How does a small helical protein grip a surface where oily side chains lie among charged ones, and where the helices give way to a loop? It has to cover the oily groups without leaving polar ones stranded away from water. Here that surface belongs to a mitochondrial import inner membrane translocase subunit from Agaricomycetes incertae sedis.

The target sequence is MDKFDEGTKKELGDFLEQEQAKARLQSSVHQYTDMCWTKCITGSVSTRFSRGEESCLVNCVDRFLDASLFIVNKLQSQRDASQ

The starting 94-residue binder is MSVEEIFEMVEKYVKKLERVMKRLGVPPEIAEAIMERIEELMKKYKAPKSERGALTALFLVDIMARGKIKYFRKKAKENGIEDEEEEEEEEEEN

The two are predicted to dock like this:
């Protein structure tokens, strides 16, 4: 412990939390984009999404973002409130 | 998660898609059209500089990148070209 003061331990802890948050976001993104793709891309695939495919994907992403942002905000509120 | 960190992830997905398209021999015209569409999405959702905009861009670009990679690998296989499936990168720096 002689080389690691409290400030260094905090920096390592903050870094690990950041990396965990990024990993969780990436995993969630991959999970939900796979689901949105399967739901919305039912025909042949082209260089551009058709108008219907794009609308479906945007709606699917928006529904996920609403749920995901709500969950994150609720967790942050609980942490802040628990002082 | 900052807006900048989210867009950093977006750029990594775009780079992976571009690399895969080149490997699979995607015609330059098609690759350019796909990259142009990604640029449009990034501009649209980056302009508000909001977390929601950045997350929307992240999801849409991931859908395009991962979905297009799966599509092109499938088309290459259908044409009798052996595809080279890369493992997902678990370590970004390696």
């Amino acid at each position: 412990m002689d080389k690691f003061d409290e400030g260094t331990k905090k920096e390592l802890g903050d870094f690990l939390e950041q990396e965990q948050a990024k990993a969780r976001l990436q995993s969630s993104v991959h999970q939900y984009t796979d689901m949105c793709w399967t739901k919305c891309i039912t025909g042949s695939v082209s260089t551009r999404f058709s108008r219907g495919e794009e609308s479906c994907l945007v709606n699917c992403v928006d529904r996920f973002l609403d749920a995901s942002l709500f969950i994150v905000n609720k967790l942050q509120s609980q942490r802040d409130a628990s002082q | 998660m900052s807006v900048e960190e989210i867009f950093e992830m977006v750029e990594k997905y775009v780079k992976k898609l571009e690399r895969v398209m080149k490997r699979l021999g995607v015609p330059p015209e098609i690759a350019e059209a796909i990259m142009e569409r990604i640029e449009e999405l990034m501009k649209k959702y980056k302009a508000p500089k909001s977390e929601r905009g950045a997350l929307t861009a992240l999801f849409l670009v991931d859908i395009m990148a991962r979905g297009k990679i799966k599509y092109f690998r499938k088309k290459a296989k259908e044409n009798g070209i052996e595809d080279e499936e890369e493992e997902e990168e678990e370590e970004e720096e390696n």

Every structure and outcome here is a model's prediction, untested by experiment. Each round makes swaps in the parent, the best binder so far.

The starting parent has no reliable docking position, so its residues have no contacts to assign. Do Y13Q in helix 1, I30T in helix 2, and L58V and R66V in helix 3 improve predicted recognition of the target? No; recognition is about the same, and the parent stays. The variant also lacks a settled position.

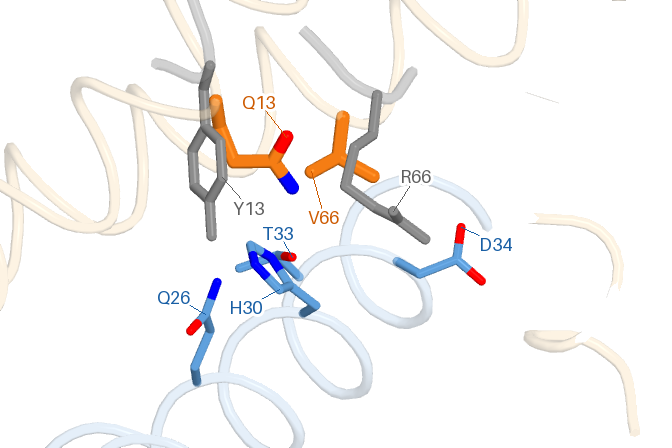
R66V and Y13Q near target Q26, H30, T33 and D34, with old side chains gray, new ones orange and target residues blue. Dashes in these pictures mark polar contacts in a single prediction; the text follows the consensus of the predictions, so the two can differ.

E5A removes an acid from helix 1. Is the variant predicted to be better, worse or tied? Tied, and the swap is dropped. A5 only grazes target K22, probably too little to matter.

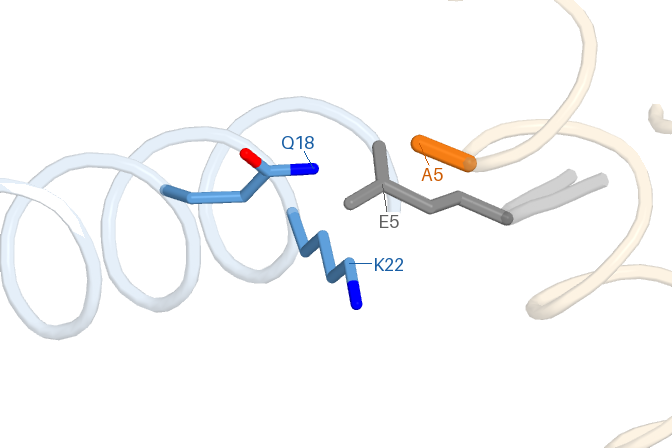
E5A with target Q18 and K22.

What happens to predicted affinity when L60A shortens a leucine in helix 3? It falls. No dependable complex shows why, though alanine offers less oily surface to bury.

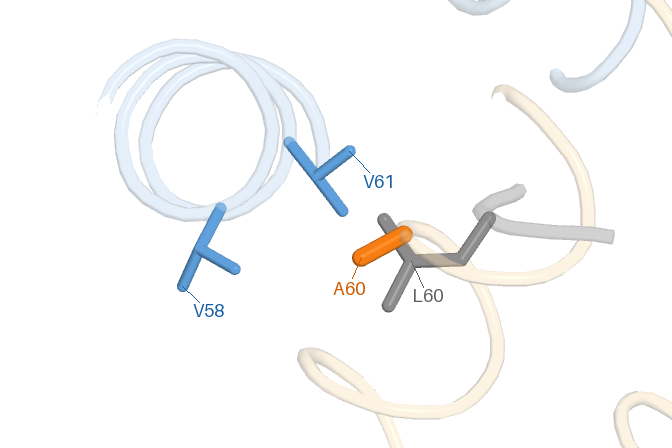
L60A with target V58 and V61.

Suppose F59N replaces the neighboring aromatic ring with a small amide. What would modelled binding do? It would weaken. Docking remains uncertain, but this position may need a nonpolar side chain.

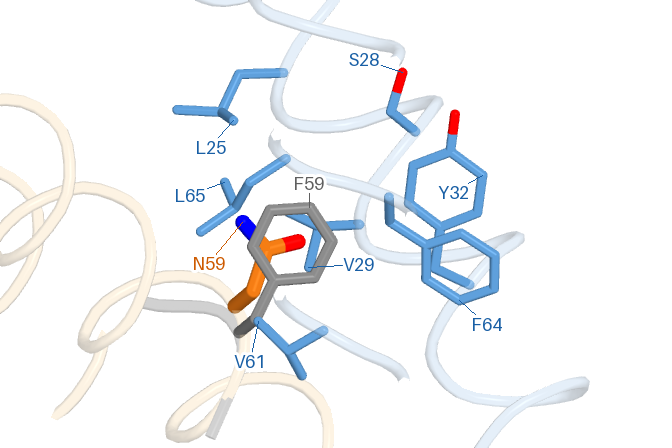
F59N with target L25, V29, V61, F64 and L65.

Do L55I, F59P, D62E and K70R, all in helix 3, tend to improve or spoil predicted binding? They tend to spoil it. The variant finds no clear placement. Proline can disrupt a helix, making it a suspect, but it is not tried alone.

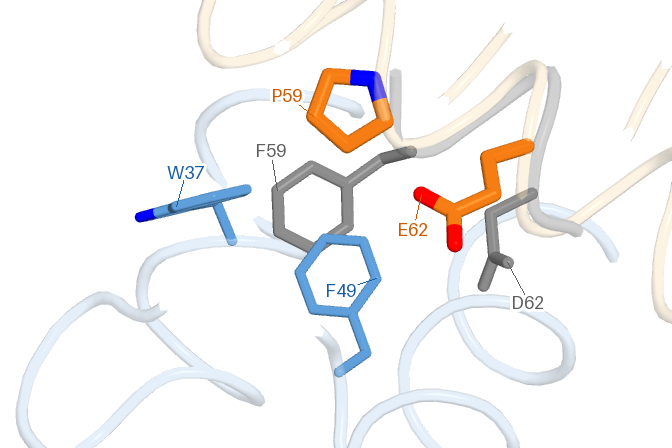
F59P and D62E with target W37 and F49, the old binder laid onto the new pose.

R37H exchanges a long, positive side chain in helix 2 for a compact ring. Does it improve predicted recognition? Yes, greatly, and this variant becomes the parent. H37 rests against target R48 and hydrogen-bonds to the backbone of target F49. Histidine, usually neutral, plausibly fits this loop without the repulsion between two arginines.

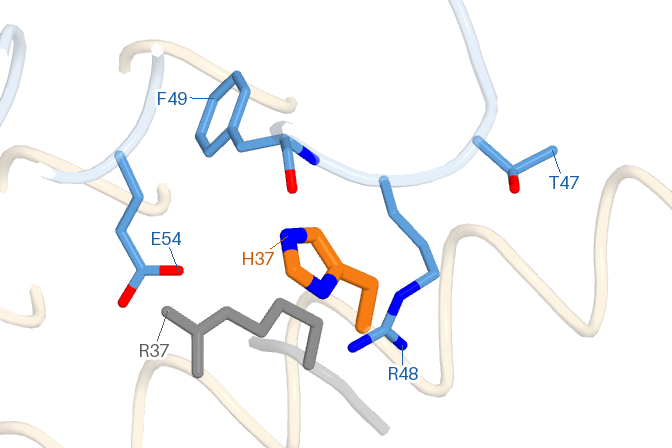
R37H with target T47, R48, F49 and E54.

In the new parent, R52 in helix 3 hydrogen-bonds to the backbone of target D62, forms a salt bridge with target D66 and touches target L65. Is R52F predicted to be better, worse or tied? Worse. The ring lies against target D62, L65 and L69, but the added packing apparently cannot replace arginine's polar bonds at this acidic patch.

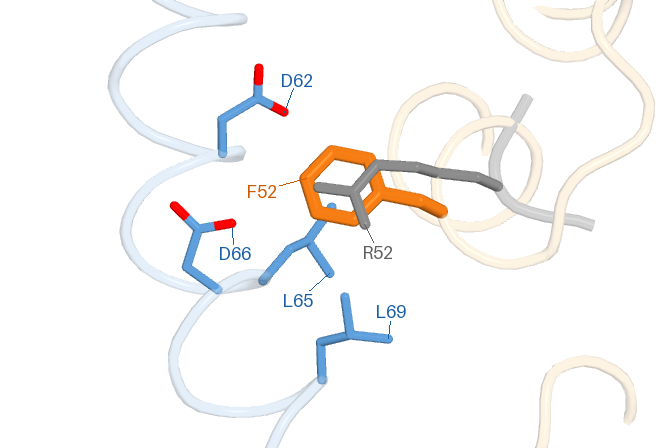
R52F with target D62, L65, D66 and L69.

Binder L41, in helix 2, leans on target F49. What happens to predicted affinity with L41F? It falls. F41 meets target E54 instead, and binder K44 and Y45 lose their hold on the target. Helix 3 gains contacts with target L25 and H30, yet the larger ring seems to fit poorly beside the loop.

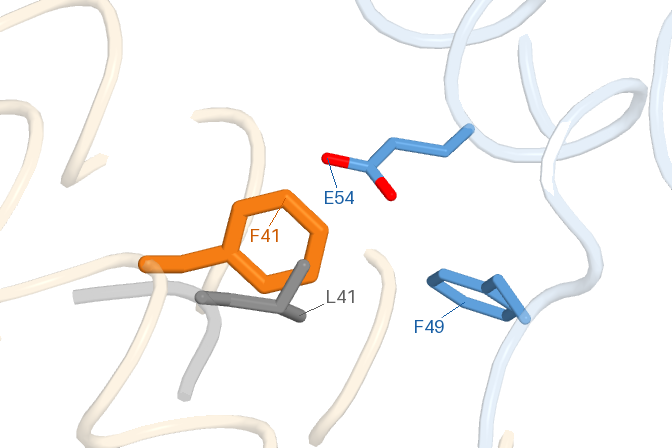
L41F with target F49 and E54.

Binder D62, in helix 3, hydrogen-bonds to target T33. Suppose D62K reverses its charge: what would modelled binding do? It would weaken sharply. The complex loses its defined arrangement, perhaps because a long, positive side chain is hard to accommodate here.

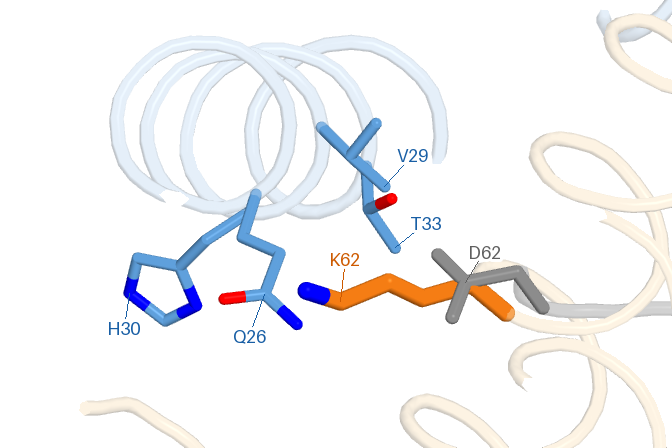
D62K with target Q26, V29, H30 and T33.

Binder K68, in helix 3, touches target V45 and hydrogen-bonds to the backbone of target S46. Does K68M tend to improve or spoil predicted binding? It tends to improve it, and joins R37H in the parent. M68 keeps the valine contact, while the hydrogen bond goes, as does binder M64's contact with target R48. An uncharged chain is probably cheaper to bury against valine.

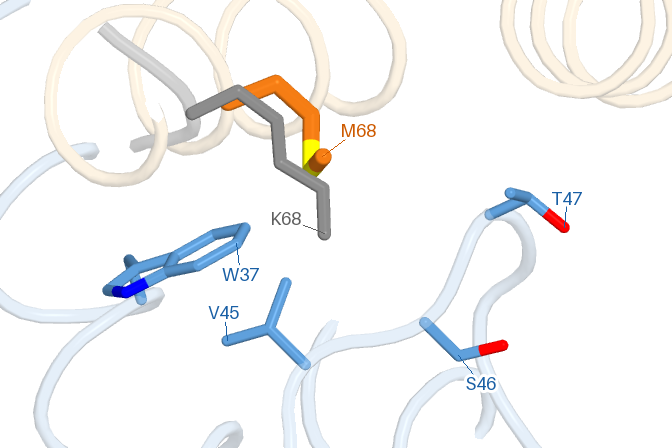
K68M with target W37, V45, S46 and T47.

Binder E5 grazes target K22, I30 touches target T47, K44 pairs with target E54, and F59 nestles among target V29, V61, F64 and L65. Do E5R, I30V, K44N and F59M improve predicted recognition? No, it worsens greatly. The binder shifts: R5 and N44 find no lasting partner, V30 brushes target L12 and L16, and M59 meets target T33, V61 and L65. No single swap can be blamed.

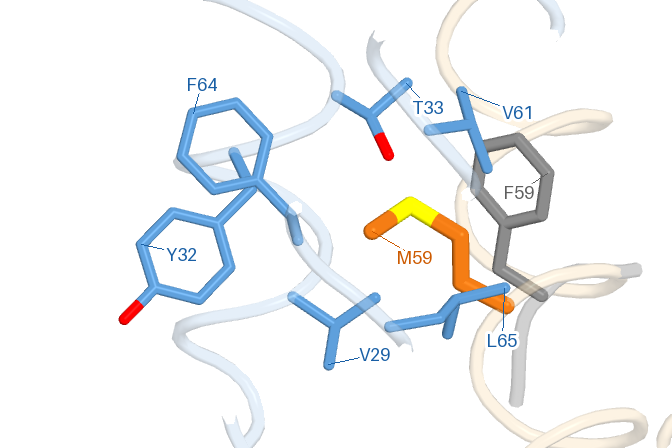
F59M with target V29, T33, V61, F64 and L65, the old binder laid onto the new pose.

E5K, I34T, L55N and F59Y come together. Besides the E5 and F59 contacts just described, the parent's I34 touches target T47 and its L55 touches target L65. Is the prediction better, worse or tied? Far worse, with no reliable docking left. Adding polar groups at several oily contacts is a plausible cause.

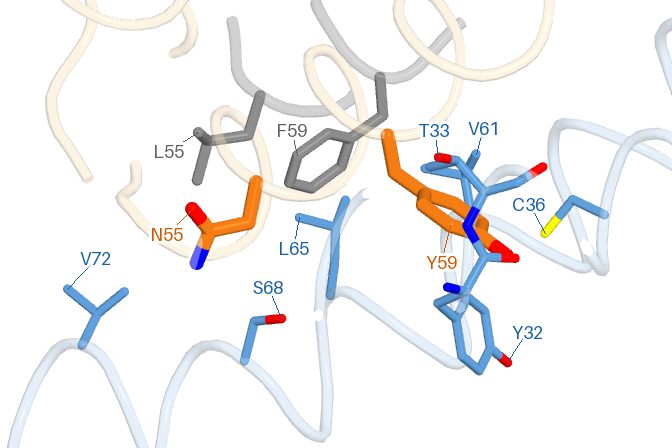
F59Y and L55N with target Y32, T33, V61 and L65, the variant laid onto the parent's pose.

Binder I34, F59 and D62 still make those contacts, and M64 in helix 3 lies on target T47 and F49. What happens to predicted affinity with I34V, F59L, D62I and M64F? It rises, and all four enter the parent. V34 and L59 keep their predecessors' partners, I62 trades the hydrogen bond for packing on target V29, and binder F64 spans target T47, R48 and F49. Binder T56 gains target V61, while L60 loses target V58. Fuller nonpolar coverage may explain the gain, but the credit belongs to the set.

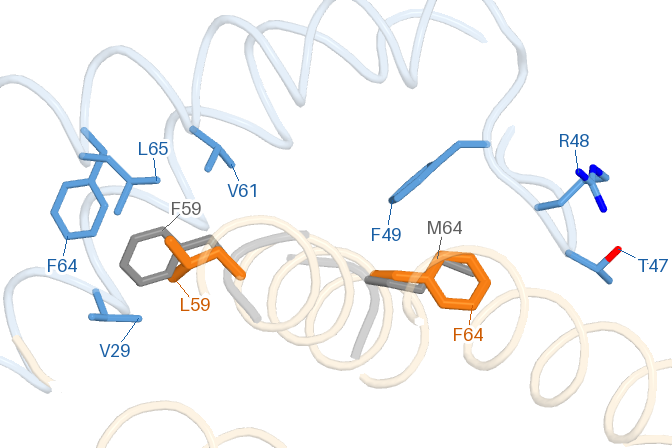
F59L and M64F with target V29, T47, R48, F49, V61, F64 and L65.

Binder K16, in helix 1, has no regular partner on the target. Suppose K16I is introduced: what would modelled binding do? It would change little, so the parent stays. Isoleucine likewise finds nothing to hold.

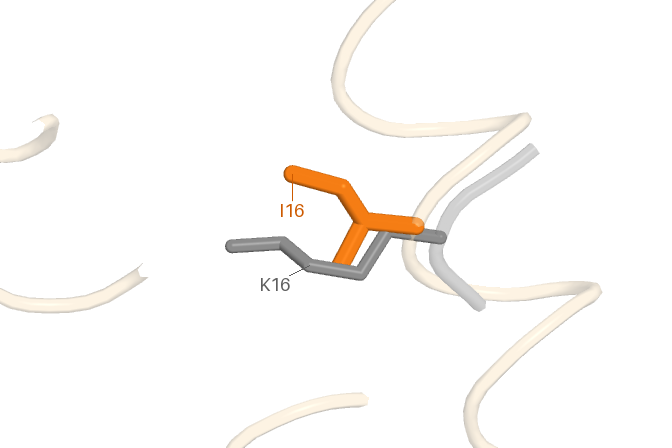
K16I, with no target residue near enough to draw.

Binder K70, in helix 3, forms a salt bridge with target D34. Does K70D tend to improve or spoil predicted binding? It seems to do neither, and is not kept. The bridge disappears, as does binder I30's contact with target T47. Water may compensate for the lost charge pair.

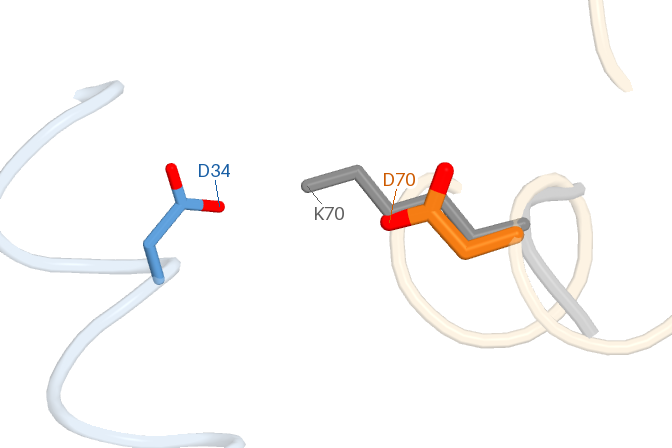
K70D with target D34.

Binder M1, at the chain's start, touches target L25 and F64, Y13 hydrogen-bonds to target H30, L41 leans on target F49, and L60 on target L57. Do M1Q, Y13L, L41P and L60I improve predicted recognition? No, it worsens. I60 reaches target F49 as well as L57, but Q1, L13 and P41 all let go. Those losses, or proline straining helix 2, could be responsible.

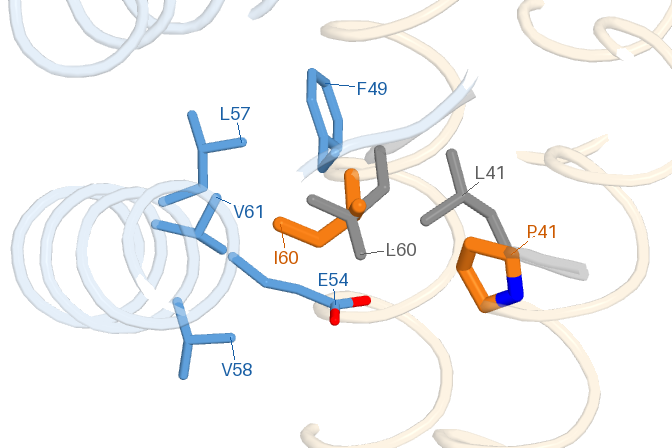
L60I and L41P with target F49, E54, L57, V58 and V61.

Binder E40, in helix 2, forms a salt bridge with target R48. Is E40D predicted to be better, worse or tied? Tied, leaving the parent unchanged. The shorter acid still makes the bridge, so either length appears to serve.

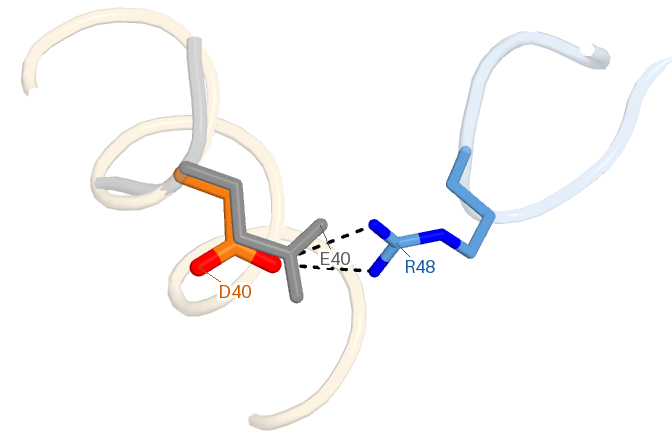
E40D with target R48.

Along helix 3, binder L55 touches target L65, I63 sits against target T33, W37 and L57, F64 covers the target loop, and Y71 touches target V45. What happens to predicted affinity with L55V, I63V, F64Q and Y71F? It falls steeply, and docking becomes uncertain. Shortening two oily side chains and making another polar probably erodes the packing, though their effects cannot be separated.

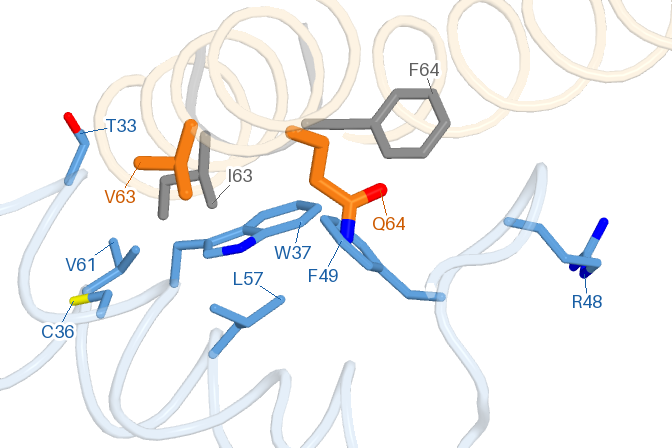
I63V and F64Q with target T33, W37, R48, F49 and L57, the variant laid onto the parent's pose.

Binder K44, in helix 2, forms a salt bridge with target E54. Suppose K44E reverses its charge: what would modelled binding do? It would barely change, and the parent stands. E44 has no steady partner, while binder L60 picks up target V61. This bridge, too, appears dispensable.

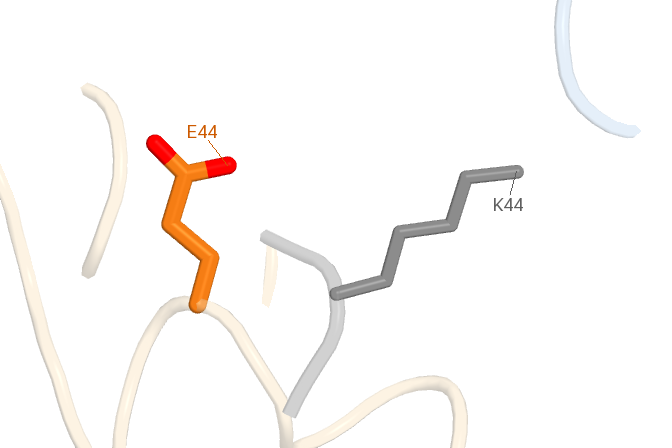
K44E, the old binder laid onto the new pose, with no target residue near enough to draw.

The best design overall carries I34V, R37H, F59L, D62I, M64F and K68M. It is predicted to bind far better than the start, with a confidently modelled interface.

Its sequence is MSVEEIFEMVEKYVKKLERVMKRLGVPPEIAEAVMEHIEELMKKYKAPKSERGALTALLLVIIFARGMIKYFRKKAKENGIEDEEEEEEEEEEN

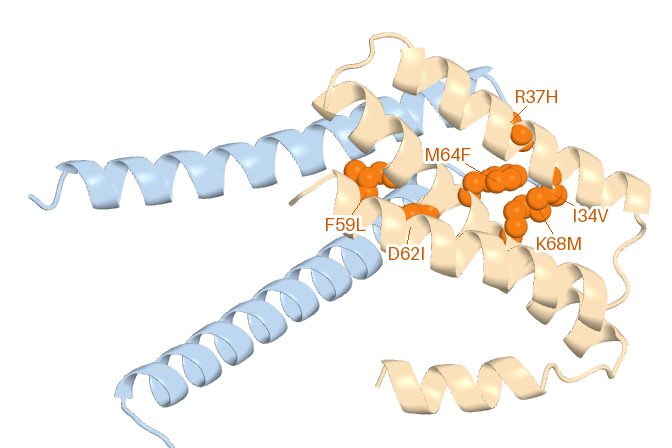
The whole final complex, with the target pale blue, the binder pale orange and side chains that differ from the start as orange spheres.

For this target, the predictions favor a nonpolar face on binder helix 3. Positions 55, 59, 60, 62 and 63 cover target V29, W37, L57, V61, F64 and L65, with helix 1 reaching target L25. At the target loop, they favor histidine at binder 37, the largest gain from a single swap, along with leucine at 41 and methionine at 68. Phenylalanine at binder 64 also fits there, though it was introduced only with other swaps.

Among the charges, binder R52 is worth keeping beside target D62 and D66. Either acid serves at binder 40, and the salt bridges from 44 and 70 can each be spared. The predictions discourage lysine at binder 62, phenylalanine at 41 or 52, asparagine at 59 and alanine at 60. Less certainly, since the swaps came in groups, they argue against prolines in the contacting helices and against shrinking several oily contacts or making them polar at once.